Biochemist: Which surface of the target, uridine kinase from Tissierellia, does this minibinder cover?

The target is: MLITLDGFSGSGKSTLAKKLEREIPGIRVIKADDFFYQRGEKRDKRAGNFNVRRFIKEVTPQIKRGSGFFIRAYDCRSGKFFKKWIPEGNITILEGSYTSTPSLDSYRDLGFFVNCDRREREIRVKSREGDNYLNFLNRWFKDEYNFEIKFRTYKNSIIVNNYNELRDYICGEKLLKIKNLQVR

The starting binder is: MSPAERFVRDVKDFYLRRIGLILRRFRRLVRRRGASPALARRFRGELESARRRARRRFAPMRANGSNPAPEAAEVDRALAAYFAEVDRAGGLR

Computed backbone of the complex, before any changes:
Amino acid sequence: MLITLDGFSGSGKSTLAKKLEREIPGIRVIKADDFFYQRGEKRDKRAGNFNVRRFIKEVTPQIKRGSGFFIRAYDCRSGKFFKKWIPEGNITILEGSYTSTPSLDSYRDLGFFVNCDRREREIRVKSREGDNYLNFLNRWFKDEYNFEIKFRTYKNSIIVNNYNELRDYICGEKLLKIKNLQVR
Amino acid sequence: MSPAERFVRDVKDFYLRRIGLILRRFRRLVRRRGASPALARRFRGELESARRRARRRFAPMRANGSNPAPEAAEVDRALAAYFAEVDRAGGLR
Repeated sequence: MLITLDGFSGSGKSTLAKKLEREIPGIRVIKADDFFYQRGEKRDKRAGNFNVRRFIKEVTPQIKRGSGFFIRAYDCRSGKFFKKWIPEGNITILEGSYTSTPSLDSYRDLGFFVNCDRREREIRVKSREGDNYLNFLNRWFKDEYNFEIKFRTYKNSIIVNNYNELRDYICGEKLLKIKNLQVR
Repeated sequence: MSPAERFVRDVKDFYLRRIGLILRRFRRLVRRRGASPALARRFRGELESARRRARRRFAPMRANGSNPAPEAAEVDRALAAYFAEVDRAGGLR
């Protein structure tokens, strides 16, 4: 089962994904950042900086098996690939900006978008990026916003505001809590 | 609305949007390139996959005390209309 967790940079989506992985048995997380394009690669405009074709080729066949596997993670700062172990699991969370790409539509079981206001996201990015903050805003926020508008990724996703909402959707999918429709 | 009812509705809306996007992409390609059996077969396959995924998401909801039948029927009606459109376009060659 493939679930995407999208959101703008600074939305806290990585923190939410890590908490899911810790707290819910059978959840494993893959970061879209590990699949950024190498320099000079031909990009799929429908996926921003996320190399969705490499993800489809290398990862989607492995998800069906449920067993653990290695991925080739790309570190865009060093320009190097490294092996990363993905543990066994029956729910795979692909976390990152651009993961709502139409190119994943035939693979995605559910798609979430983390709601977070721009001011709060800017504060987190400033804290994280330091002197690179303005360059990050001028490039990445603009690219992410333009992508969302072009593909309506917010509108086409299940919106979550916090961990409890995200967990309840994921747990409801896996271990549906019994709710009587006539009960409160 | 209960949390369970909201969950059923949100999953229904997600799949209605998904199958609607599949059909919009099909229609756009038909306008640009013309209809063909190959294009129709490809998009029929995408709709079949979406139907199978939606059914897998609704099935456990019934077992857990939710009643997804109205929402599942809404998705099935949209799929039936979309299959018919794709199949007609594929047969026009």

Structural biologist: Two binder helices cover a nonpolar patch of target strand residues, L110, G111 and I158, bordered by D105, D109, N156 and Y169. All structures and binding effects here are computed, not measured. Each mutant is compared with the parent, the best design so far.

Biochemist: What does Y to T at position 15 of the binder do?

Structural biologist: Computed binding goes down. On helix 1, Y15 hydrogen-bonds to the backbone of target D109. Threonine is probably too short to reach, though the mutant cannot be placed reliably.

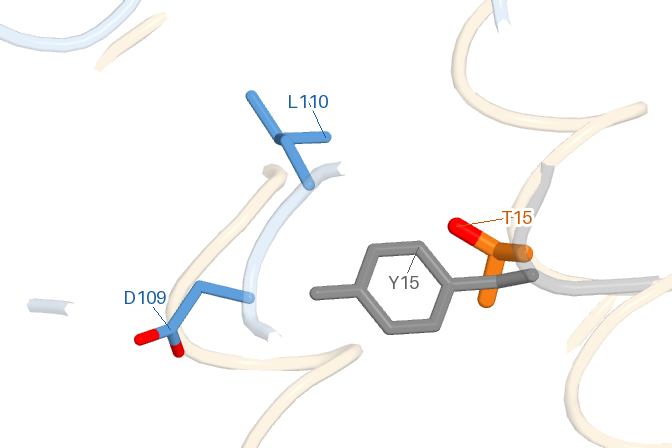
Y to T at position 15, overlaid on the parent's pose near target D109 and L110, with the old side chain gray, the new one orange and target residues blue. The close-ups each come from a single predicted structure, whose polar contacts are dashed; the text follows the consensus of the predictions, so the two can differ.

Biochemist: And next door, F to V at position 14?

Structural biologist: That is predicted to be very damaging. F14 rests against target L110, G111 and I158, and with valine no dependable binding arrangement emerges. The smaller side chain likely leaves that patch poorly covered.

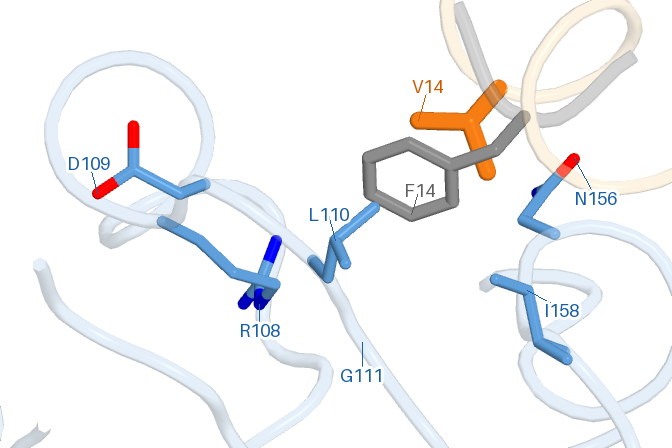
F to V at position 14, with target L110, G111 and I158.

Biochemist: On helix 2, what about N to W at position 64?

Structural biologist: It is computed to be strongly unfavorable. N64 lies against target L176, while the mutant's placement is uncertain. A bulky, mostly nonpolar ring may be a poor replacement for a small amide here.

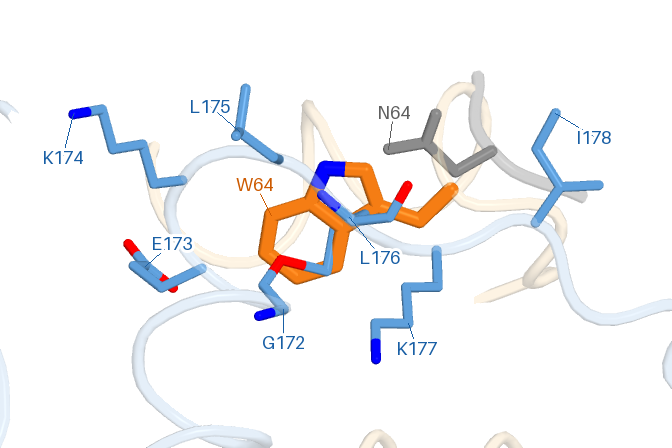
N to W at position 64, overlaid on the parent's pose beside target G172 through I178.

Biochemist: How does L to R at position 21 fare?

Structural biologist: Computed binding goes up sharply. Leucine on helix 1 touches target N156; arginine keeps that contact and adds a salt bridge to target D105. That pairing apparently outweighs the like charge of target R108 nearby. This mutant becomes the parent.

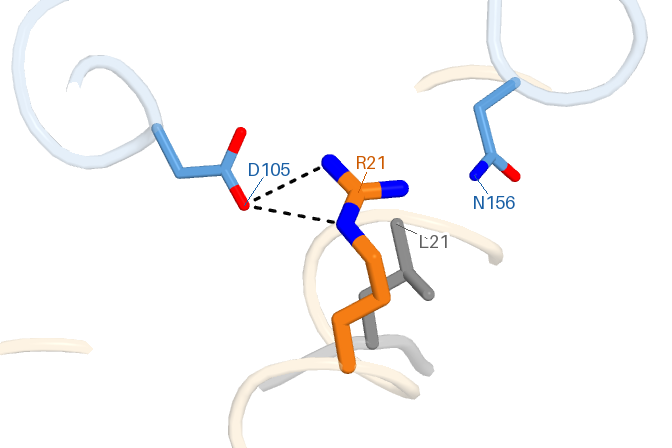
L to R at position 21, with target D105 and N156.

Biochemist: What happens with R to K at position 18?

Structural biologist: The substitution is predicted to be severely damaging. R18, on helix 1, contacts target D105 and hydrogen-bonds to its backbone. Lysine holds no lasting contact, and the binder sits differently, so positive charge alone seems insufficient.

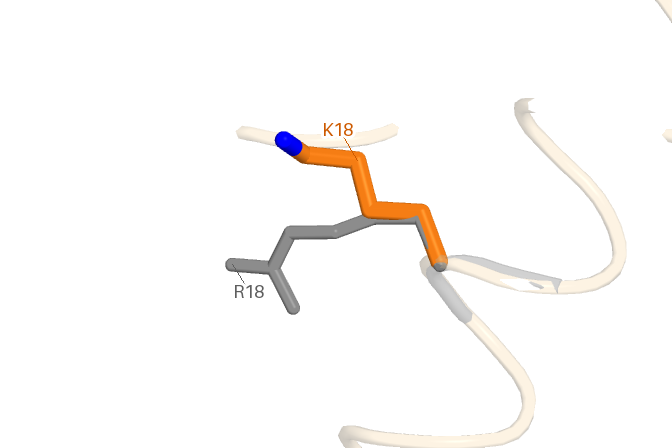
R to K at position 18, with the parent overlaid on the mutant's pose.

Biochemist: And F to H at position 14?

Structural biologist: Computed binding goes down steeply. Phenylalanine's fit against target L110, G111 and I158 gives way to a complex too uncertain to describe. Histidine is aromatic, but presumably too small or polar for this patch.

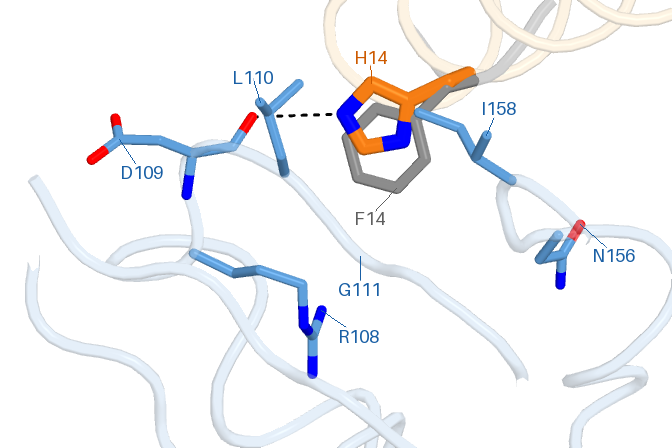
F to H at position 14, near target L110, G111 and I158.

Biochemist: What comes of N to L at position 64?

Structural biologist: It is computed to be highly unfavorable. In this parent N64 only grazes target L176; leucine finds no stable partner, and the binder shifts. Together with tryptophan, this suggests a preference for a small polar residue, although so faint a contact hardly explains the loss.

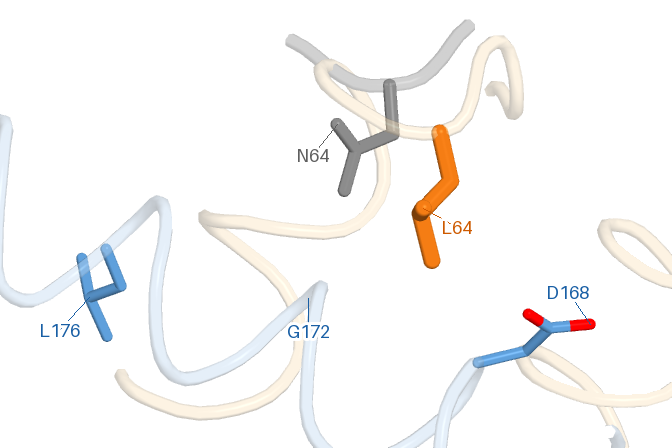
N to L at position 64, with target D168, G172 and L176.

Biochemist: How about R to Q at position 53?

Structural biologist: It is predicted to be tolerated, without gain, so the parent stays. From helix 2, R53 hydrogen-bonds to the target's S106 backbone, touches Y107 and forms a salt bridge with D109. Glutamine instead meets target I158 and I159, bonding to the latter's backbone, with the binder docked differently. The new contacts may compensate for the old.

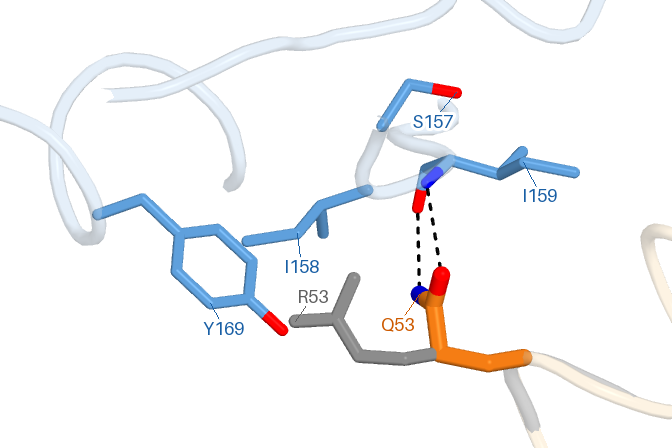
R to Q at position 53, with the parent overlaid on the mutant's pose near target I158 and I159.

Biochemist: Back on helix 1, what does F to R at position 7 do?

Structural biologist: That is computed to be favorable. Phenylalanine contacts target Y169, whereas arginine reaches both Y169 and D168, and binder R21 gains a hydrogen bond to target N156. A long, positive side chain plausibly suits this acidic edge. R7 is carried forward.

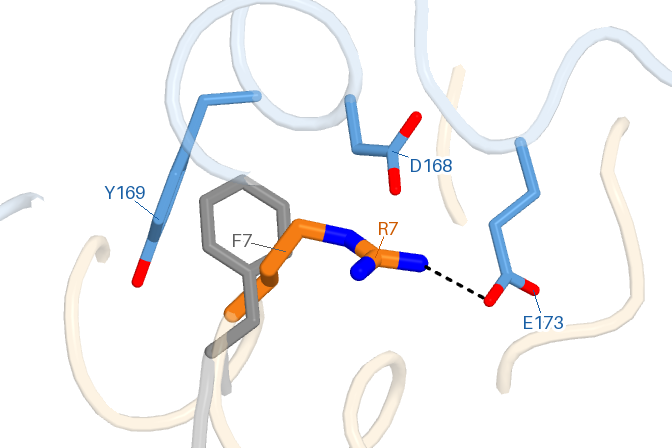
F to R at position 7, with target D168, Y169 and E173.

Biochemist: And D to I at position 10?

Structural biologist: Computed binding goes down a long way. Both side chains reach from helix 1 to target I158 and Y169, but isoleucine cannot make aspartate's hydrogen bond to Y169. Binder R7 also loses target D168. The bond may help position this end of the helix.

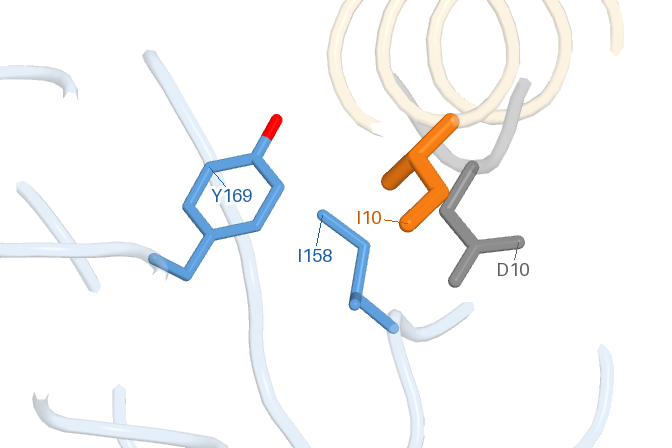
D to I at position 10, with target I158 and Y169.

Biochemist: What about A to S at position 63?

Structural biologist: Computed binding is essentially unchanged. Neither residue at this helix 2 site engages the target consistently. Binder V11 picks up a contact with target L110, but the parent is retained.

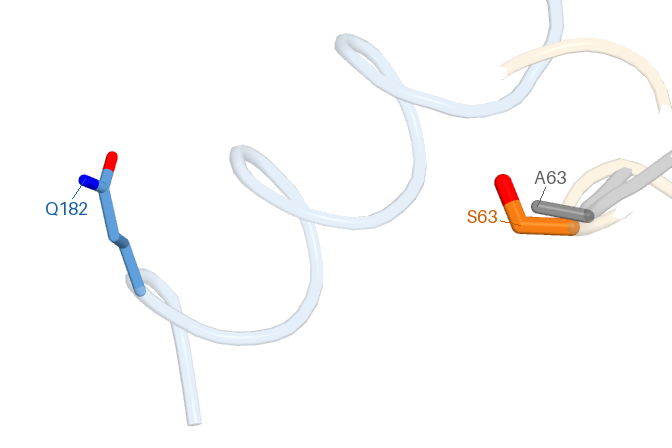
A to S at position 63, with target Q182.

Biochemist: How does Y to W at position 15 compare?

Structural biologist: It is predicted to be tolerated, about level with the parent. Tyrosine's hydrogen bond to the target D109 backbone is replaced by packing against that residue. Given the threonine result, a large ring may matter more than the bond itself. Y15 stays.

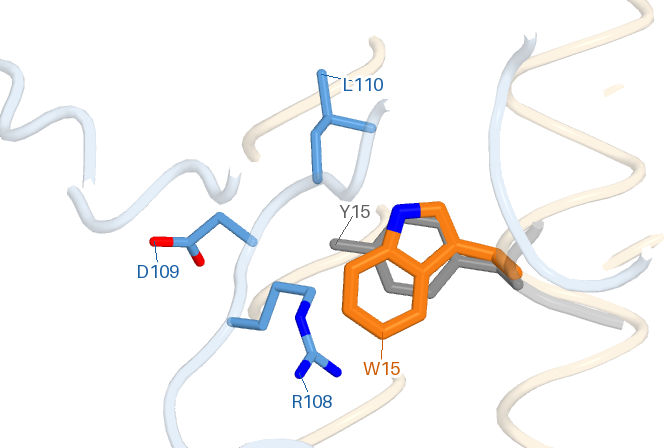
Y to W at position 15, with target R108, D109 and L110.

Biochemist: What follows from P to M at position 60?

Structural biologist: This substitution is predicted to be advantageous, and it joins the parent. Proline has no persistent target contact, while methionine brushes target Y169, I170 and C171. Binder Y15 and R53 gain packing against target L110 and D109, respectively, and binder R57 bonds to the target Y169 backbone. Since proline strains helices, removing it may let helix 2 settle better.

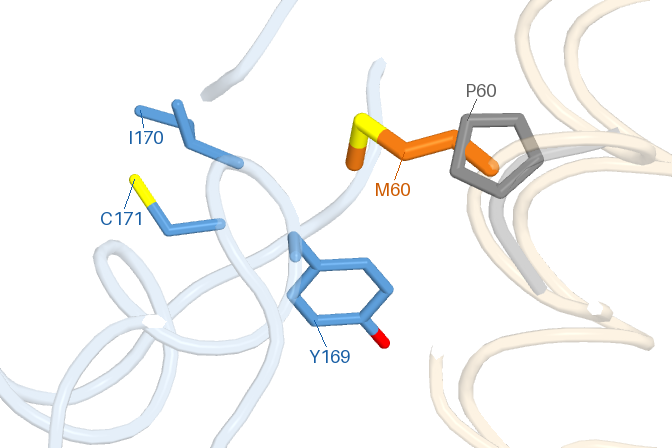
P to M at position 60, with target Y169, I170 and C171.

Biochemist: And R to V at position 57, on the same helix?

Structural biologist: Computed binding goes up, making this the parent. Arginine touches target L110 and hydrogen-bonds to the Y169 and I170 backbones; valine sits against target D109 and L110. Binder V11 now meets target L110, and binder R56 gains target M1 and a salt bridge to D109. Binder Y15, R17 and N64 lose contacts with target L110, K155 and L175, respectively. A compact nonpolar residue perhaps allows a snugger fit overall.

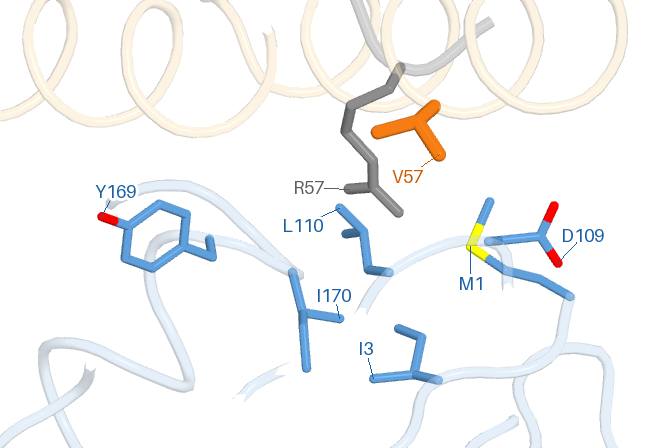
R to V at position 57, with target M1, D109, L110, Y169 and I170.

Biochemist: What does R to L at position 18 do?

Structural biologist: Computed binding holds about steady, and the parent keeps R18. Leucine packs against target D105 instead of bonding to its backbone. Binder D10 and F14 gain contacts with target I158 and R108, respectively, while binder R21 nears that positive R108 and binder R53 loses target S106 and Y107. Unlike lysine, leucine stays in touch with D105, which may matter more than charge.

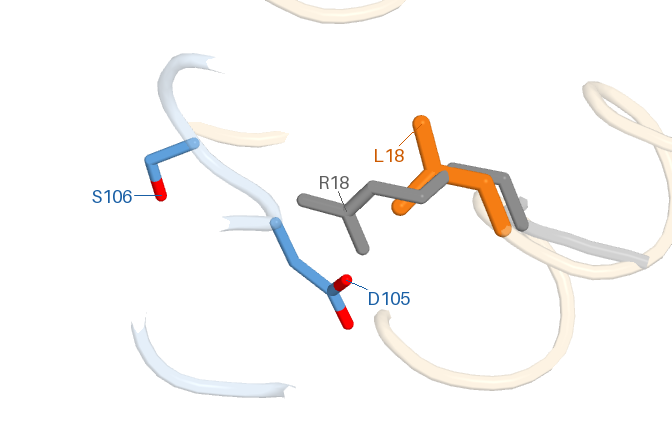
R to L at position 18, with target D105 and S106.

Biochemist: And R to L at position 17?

Structural biologist: It is predicted to be neutral, so R17 remains. Either side chain only skims target K155 and N156 from helix 1, suggesting that this position contributes little.

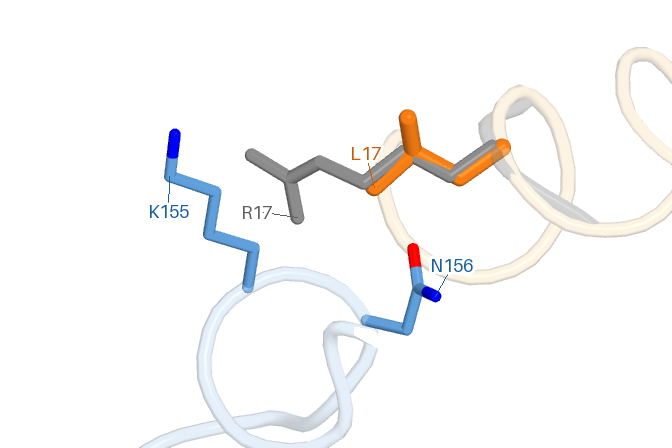
R to L at position 17, with target K155 and N156.

Biochemist: Which design comes out best overall?

Structural biologist: The one carrying R7, R21, V57 and M60. Its computed binding is far above the starting binder's, and its interface is predicted with confidence.

Its sequence is: MSPAERRVRDVKDFYLRRIGRILRRFRRLVRRRGASPALARRFRGELESARRRARRVFAMMRANGSNPAPEAAEVDRALAAYFAEVDRAGGLR

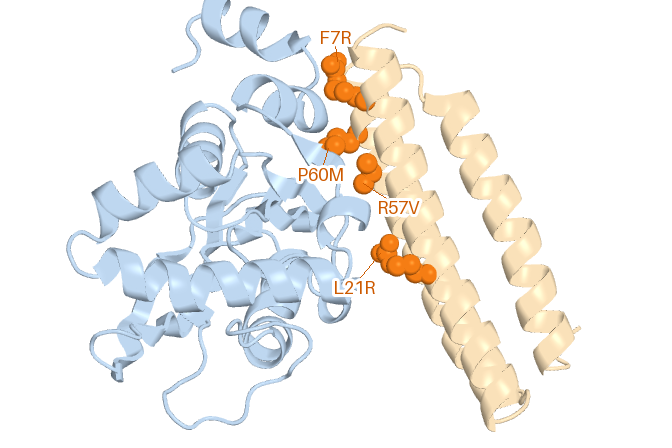
The whole final complex, with the target pale blue, the binder pale orange and side chains that differ from the start as orange spheres.

Biochemist: So what does this target want from a binder?

Structural biologist: The predictions favor a nonpolar center, with binder F14 covering target L110, G111 and I158, binder V11 and V57 against L110, and binder M60 against target M1 and I170. Position 15 appears to need a large aromatic residue, either tyrosine or tryptophan.

Around that center, they favor arginines facing acids: binder R21 with target D105, and binder R7 with target D168 and E173. Binder R53 and R56 pair with target D109, although glutamine is tolerated at 53 in another pose. Short polar side chains complete the interface, with binder D10 hydrogen-bonding to target Y169, and binder N64 to the target I170 backbone.

Binder positions 17 and 63 look more permissive, and 18 accepts arginine or leucine. The predictions argue against valine or histidine at 14, threonine at 15, lysine at 18, isoleucine at 10, and leucine or tryptophan at 64.